User: The target is alkaline shock protein 23, a bacterial protein, or possibly one domain of it.

Target sequence: MTLEISNDYGKIDISNEVIASVVGGKAVECYGIVGMASRQQVRDGIAEILGHENYAKGIKVTENNGVVDIDMYIIVSYGVKISEVANNVQSTVKYTLEKSLNVSVNSINIFVQGVRVNNTGKKI

Starting minibinder: MDLEELFEKSKKVVDAKSEEEMRRNRKELMEFFKRNKAKDIMTVQLPGGEWASFIFRYNKEAYELELRRKNGELHGELLPAPGYAKNQ

In silico complex, binder last:
Amino acid sequence: MTLEISNDYGKIDISNEVIASVVGGKAVECYGIVGMASRQQVRDGIAEILGHENYAKGIKVTENNGVVDIDMYIIVSYGVKISEVANNVQSTVKYTLEKSLNVSVNSINIFVQGVRVNNTGKKI
Amino acid sequence: MDLEELFEKSKKVVDAKSEEEMRRNRKELMEFFKRNKAKDIMTVQLPGGEWASFIFRYNKEAYELELRRKNGELHGELLPAPGYAKNQ
């Protein structure tokens, strides 16, 4: 186990659950991402968009040699370019973690669980 | 950067048969990127190992290794990715 969480308020600073919650919240703000999906959907074959209070369930944080790897399970908008989604996620998530939380990011790993037409199901 | 090694390590990530094996193989891939001073590492995978994209910056330029499964075998293509985390 690495404890390269220096500068993090002593030794119990930013838990992986806190990191996952922050990342999930920022991810849904990214263009092209309709929502977060549960990691369990990989096993069940059914993609379900997670509600606001459950975004962290779509994120796995793994700490490696003083830096973190972020796994994100997402549902993307129909017609968006995956490279554009990746670019937006990289910019937003890496910035937030490194500049706002002082957490070093090694990689961001996206698992696309589904595609939806641009709405989150709102009825107007 | 050794492109054959990049290719083989990336294939091992996509072809892993368990989450534990995938993460072990990904650790090896990340060590490869670190040795080559690659930055801004991003991976994207679709379900079932049918398609993946590994994006990175090397020597200030961004590249995408696109992996696509054809007849059970992964085939890859290394492409420029000029829009990814572009330096300007």

Where does the binder sit?

Advisor: All structures and binding outcomes here are computed predictions, not assay measurements. The site is the edge of a target strand, Ile108 to Val112, and the neighbouring helix, Ile82 to Lys94. Binder residues 41 to 45 pair with that strand through backbone hydrogen bonds. The binder's second helix reaches target Asp71, and its Asp40 forms a salt bridge with target Lys94. This design is the first template, meaning the best so far, on which each mutant is built.

User: How do M42K and V44I affect binding strength?

Advisor: Predicted binding strength decreases, so the template stays. On the binder's pairing strand, Met42 lies against target Ala86, Gln90, Ile108 and Ile110, while lysine keeps only Gln90. Ile44 trades target Ile82 for Ala86. A charge probably suits this largely nonpolar groove poorly, though either replacement could be responsible.

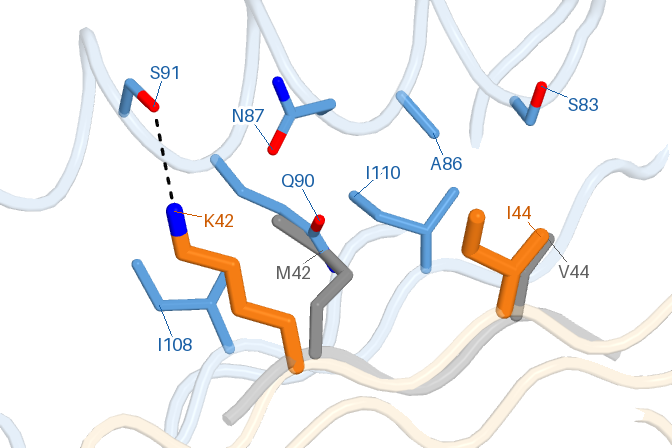
M42K and V44I near target Ala86, Gln90, Ile108 and Ile110, with old side chains gray, new ones orange and target residues blue. Here and below, any dashes link polar atoms that lie close in one sampled model; the text follows the consensus of the predictions, so the two can differ.

User: Does the mutant with R23A and L46I gain or lose affinity?

Advisor: It loses predicted affinity and is dropped. Arg23, on the binder's second helix, forms a salt bridge with target Asp71, though it sits near the target's positive Arg39 and Lys60. Alanine removes that repulsion but makes no lasting contact. Binder Ile46 also meets target Val112 more loosely than leucine does. Both losses may contribute.

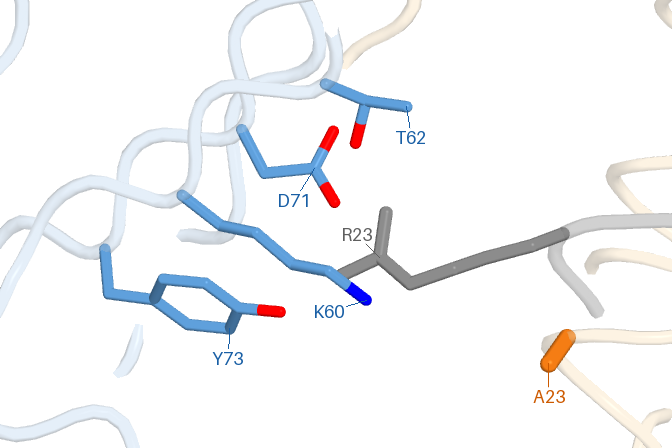
R23A beside target Lys60, Asp71 and Tyr73.

User: Is the mutant with D15E, R23Y and W51Y going to bind worse?

Advisor: No, it is predicted to bind better, and it becomes the template. Binder Tyr23 hydrogen-bonds to target Lys60, Asp71 and Tyr73 without bringing a positive charge, which plausibly suits this mixed-charge patch. Binder position 15 stays off the interface, and Tyr51 has less contact with target Ile82 than tryptophan does. The contacts point toward Tyr23, but its effect is not isolated.

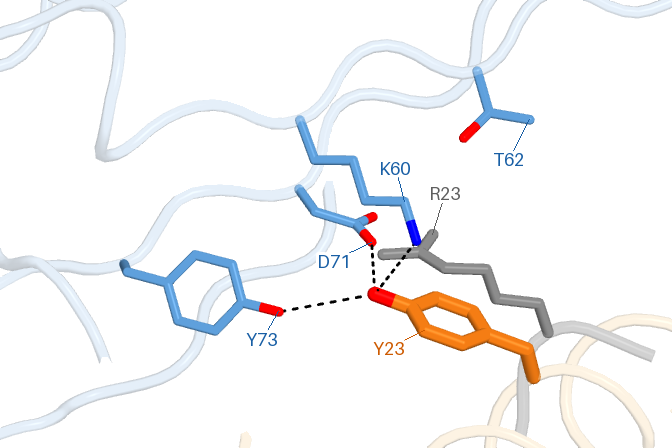
R23Y among target Lys60, Asp71 and Tyr73.

User: Should I expect Q45I to leave binding intact, or change it?

Advisor: Expect a change for the worse, so Gln45 stays. Either residue on the binder strand makes backbone bonds with target Ile110 and Val112 and rests against Phe111. Nearby, binder Arg26 loses contact with target Asn109, while binder Tyr23 settles against target Asp71. These shifts do not clearly explain the decline.

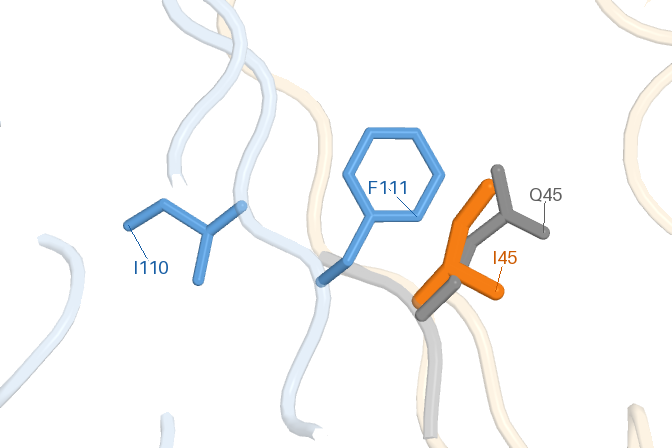
Q45I next to target Ile110 and Phe111.

User: What is the impact of L46D and P47A?

Advisor: Computed binding strength is essentially unaffected, and the template stays. At the end of the binder strand, Asp46 gives up most of leucine's contact with target Val112. Ala47 has the backbone NH that proline lacks, and it replaces packing against Val112 with a backbone hydrogen bond. The loss and gain may cancel.

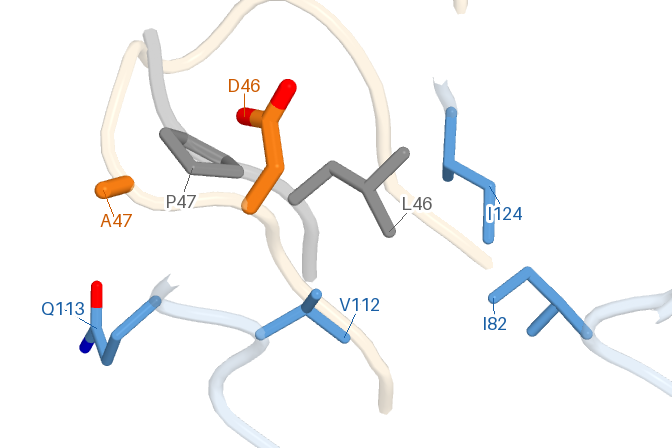
L46D and P47A near target Ile82, Val112 and Gln113.

User: Tell me whether Y23W with E64N gains or loses affinity.

Advisor: It loses modelled affinity, and neither is kept. Binder Trp23 leans on target Asp71 and Phe111 but lacks tyrosine's hydrogen bonds, and binder Arg26 loses its salt bridge to Asp71. The larger ring may disrupt this polar network. On the binder's third strand, Asn64 also gives up a faint contact with target Ser83.

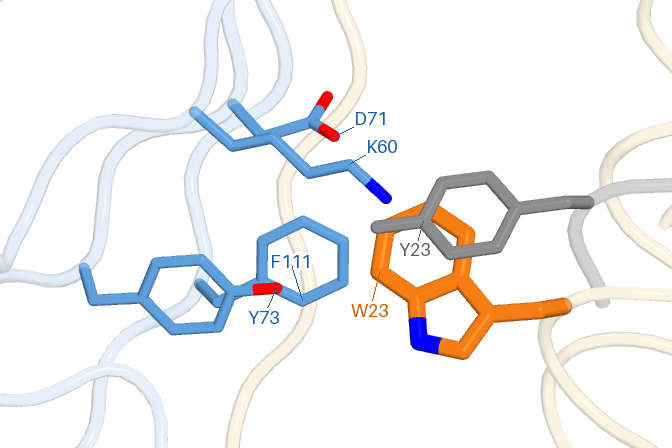
Y23W beside target Lys60, Asp71, Tyr73 and Phe111.

User: Will the R26Y mutant bind worse?

Advisor: Yes, far worse in the prediction, so Arg26 stays. From the binder's second helix, arginine pairs with the charge of target Asp71 and lies against Asn109. With tyrosine, the binder cannot be placed reliably, so its new contacts are unknown. This lone replacement suggests that the long, positive side chain is an important anchor.

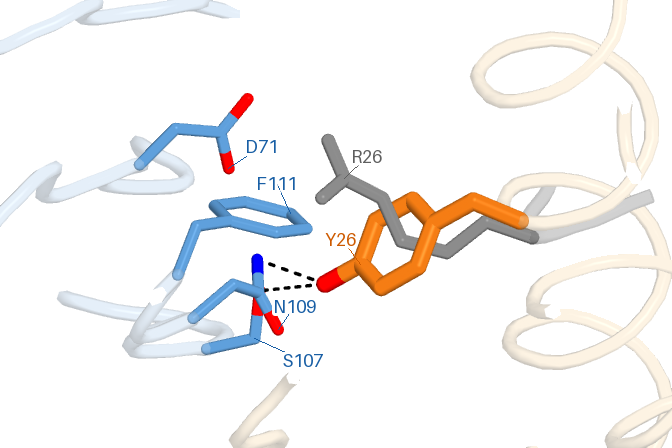
R26Y near target Asp71, Asn109 and Phe111.

User: Would M22F and L46V leave binding intact?

Advisor: They change predicted binding for the worse and are dropped. On the binder's second helix, Phe22 meets target Phe111 as methionine does, while the shorter binder Val46 hardly reaches target Val112. Binder Tyr23 also loses its hydrogen bond to target Asp71. Reduced reach at 46 or a disturbance from the new ring could be the cause.

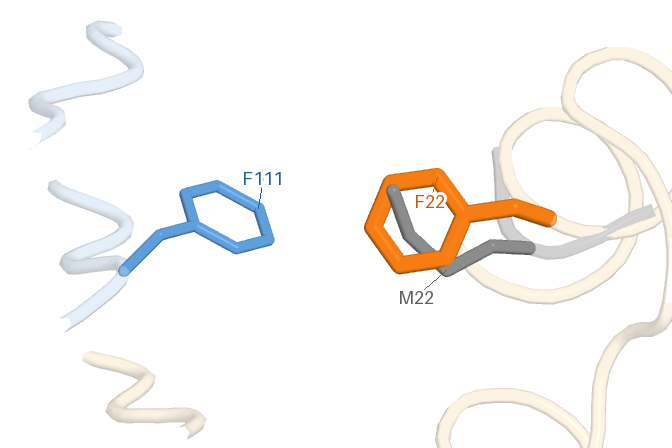
M22F beside target Phe111.

User: What do I41F and G83Y do to binding strength?

Advisor: Modelled binding strength decreases, leaving the template unchanged. Both lie in binder loops. Phe41 keeps the backbone bond to target Ile108 but loses isoleucine's fit against Ser107. Tyr83 adds contact with target Ser83 and a backbone bond to Asn87, while binder Ala85 loses its own bond to Asn87. The additions apparently do not offset the losses.

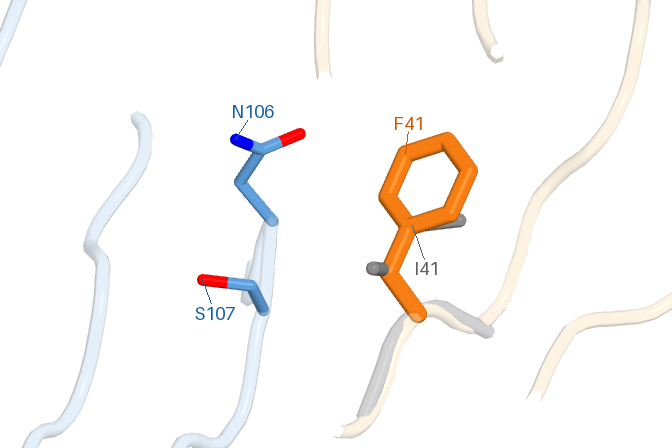
I41F near target Asn106 and Ser107.

User: Is affinity gained or lost with M42T and P47A?

Advisor: Predicted affinity is gained, and this mutant becomes the template. Binder Ala47 again makes a backbone bond with target Val112, now with binder Leu46 retained. Thr42 only brushes the target groove around Ala86 and Ile110 that methionine occupies, so closer packing does not explain the gain. Longer strand pairing and threonine's preference for strands may both help, but neither replacement is tested alone.

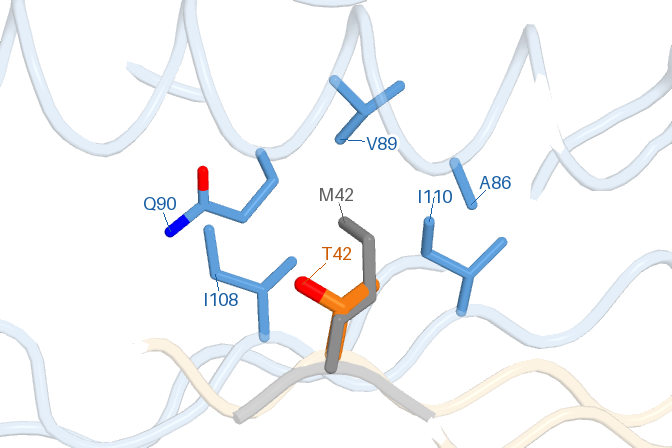
M42T among target Ala86, Val89, Gln90, Ile108 and Ile110.

User: Is the mutant with Y84F and K86E going to bind worse?

Advisor: No, it is expected to bind about equally, and the template stays. In the binder's final loop, Phe84 keeps tyrosine's contacts with target Asn87 and Gln90 and adds Ala86, suggesting that the hydroxyl is dispensable. Binder position 86 has no stable contact with either charge.

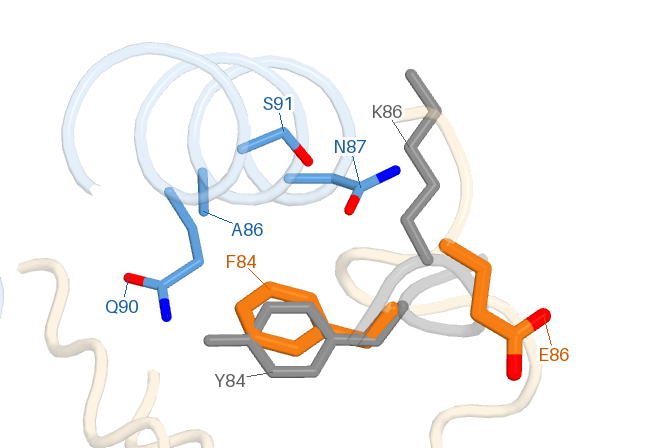
Y84F and K86E with target Ala86, Asn87 and Gln90.

User: Should I expect Y23H and I41W to change binding?

Advisor: Yes, expect it to be far worse, so both are discarded. Binder His23 only grazes target Lys60 and Asp71, perhaps being too short for tyrosine's hydrogen bonds. Binder Trp41 still meets target Ser107 but loses the backbone bond to Ile108. Weakening the polar patch and the strand pairing together could explain the large drop.

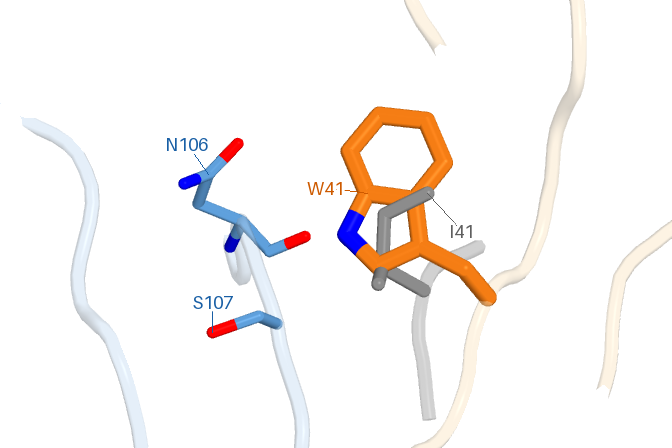
I41W near target Asn106 and Ser107.

User: Identify the impact of Y23W with Y84I.

Advisor: Computed binding strength decreases, and the template holds. Binder Trp23 again exchanges hydrogen bonds to target Lys60 and Asp71 for packing against Asp71 and Phe111. Binder Ile84 only skims target Asn87 and Gln90, where a flat ring seems to fit better. The cost cannot be divided between them.

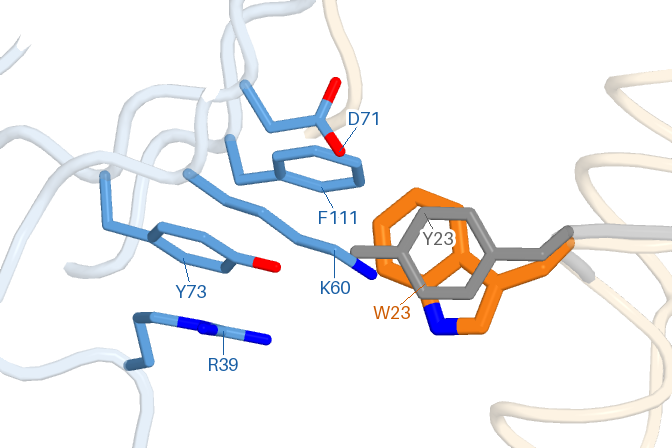
Y23W among target Arg39, Lys60, Asp71, Tyr73 and Phe111.

User: Does the mutant with Y23I, R26E and I41K gain or lose affinity?

Advisor: It loses a great deal of predicted affinity and is dropped. No dependable bound arrangement emerges, so any explanation rests on the old contacts. Binder Ile23 cannot make tyrosine's hydrogen bonds, Glu26 would put a negative charge by target Asp71, and Lys41 replaces a branched, nonpolar neighbour of target Ser107.

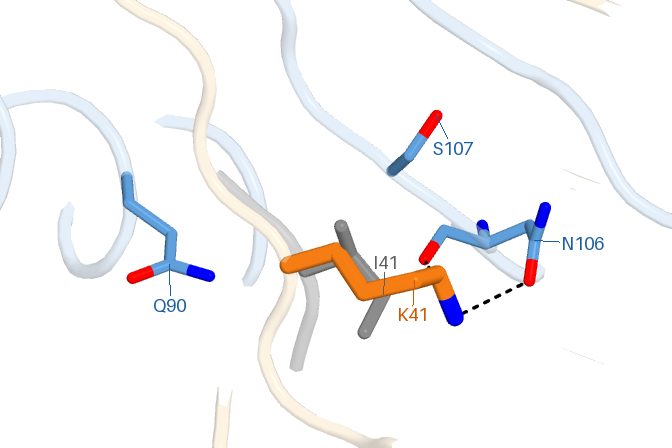
I41K near target Gln90, Asn106 and Ser107.

User: Will I55F make binding worse?

Advisor: No, predicted binding is better, and this mutant becomes the template. On the binder's second strand, Ile55 scarcely reaches target Ala86, whereas phenylalanine rests against both Ser83 and Ala86. The gain belongs to this replacement, probably because the ring fills space over these small helix residues.

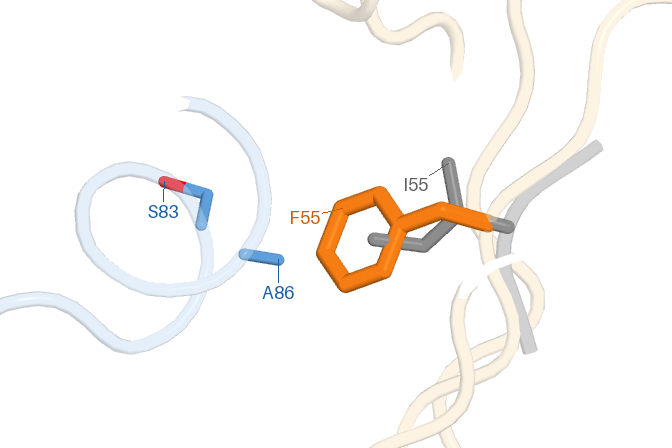
I55F beside target Ser83 and Ala86.

User: Do T43V, Q45Y and A47G leave binding intact, or change it?

Advisor: They leave modelled binding about intact, so the template stays. Binder Val43 and Tyr45 preserve the backbone pairing. Valine loses threonine's hydrogen bond to target Asn109, while tyrosine adds packing there and keeps target Phe111. Binder Gly47 loses the bond to target Val112. The added packing may balance the lost bonds.

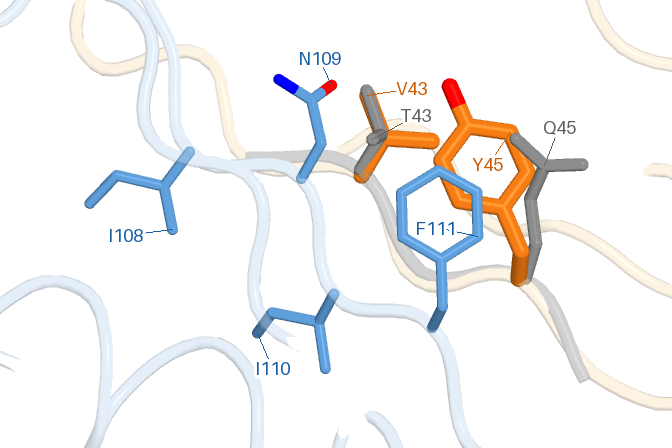
T43V and Q45Y along target Ile108, Asn109, Ile110 and Phe111.

User: Which design is best overall?

Advisor: The one carrying D15E, R23Y, M42T, P47A, W51Y and I55F. It is predicted to bind far better than the start, with a confidently modelled interface.

Final sequence: MDLEELFEKSKKVVEAKSEEEMYRNRKELMEFFKRNKAKDITTVQLAGGEYASFFFRYNKEAYELELRRKNGELHGELLPAPGYAKNQ

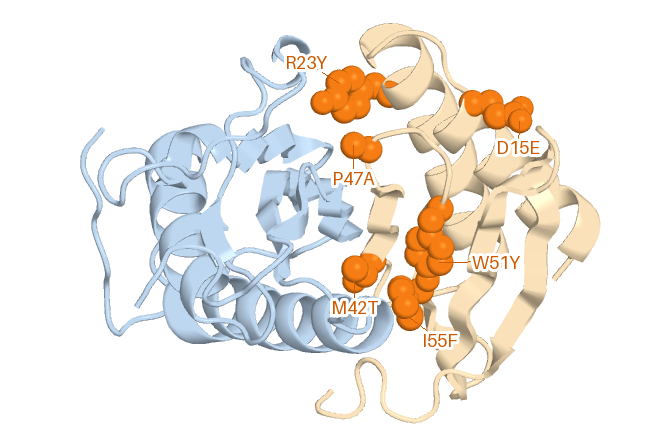
The final complex, with the target pale blue, the binder pale orange and side chains that differ from the start as orange spheres.

User: What does this target want from a binder?

Advisor: The predictions favor backbone pairing from binder positions 41, 43, 45 and 47 to target Ile108, Ile110 and Val112. Along that stretch, the best design has nonpolar Ile41, Val44 and Leu46, compact Thr42 and Ala47, and polar Thr43 and Gln45, with Asp40 alongside pairing with target Lys94.

On the binder's second helix, they favor positive Arg26 facing target Asp71, and neutral, hydrogen-bonding Tyr23 reaching target Lys60 and Asp71. Against the target helix, they favor aromatic rings: phenylalanine at binder position 55, and tyrosine or phenylalanine at 84.

The clearest replacements to avoid are R26Y and Q45I. With less certainty, because they come in combinations, the predictions also disfavor replacing binder Tyr23, putting aromatics or lysine at 41, putting lysine at 42, and swapping Leu46 for isoleucine or valine.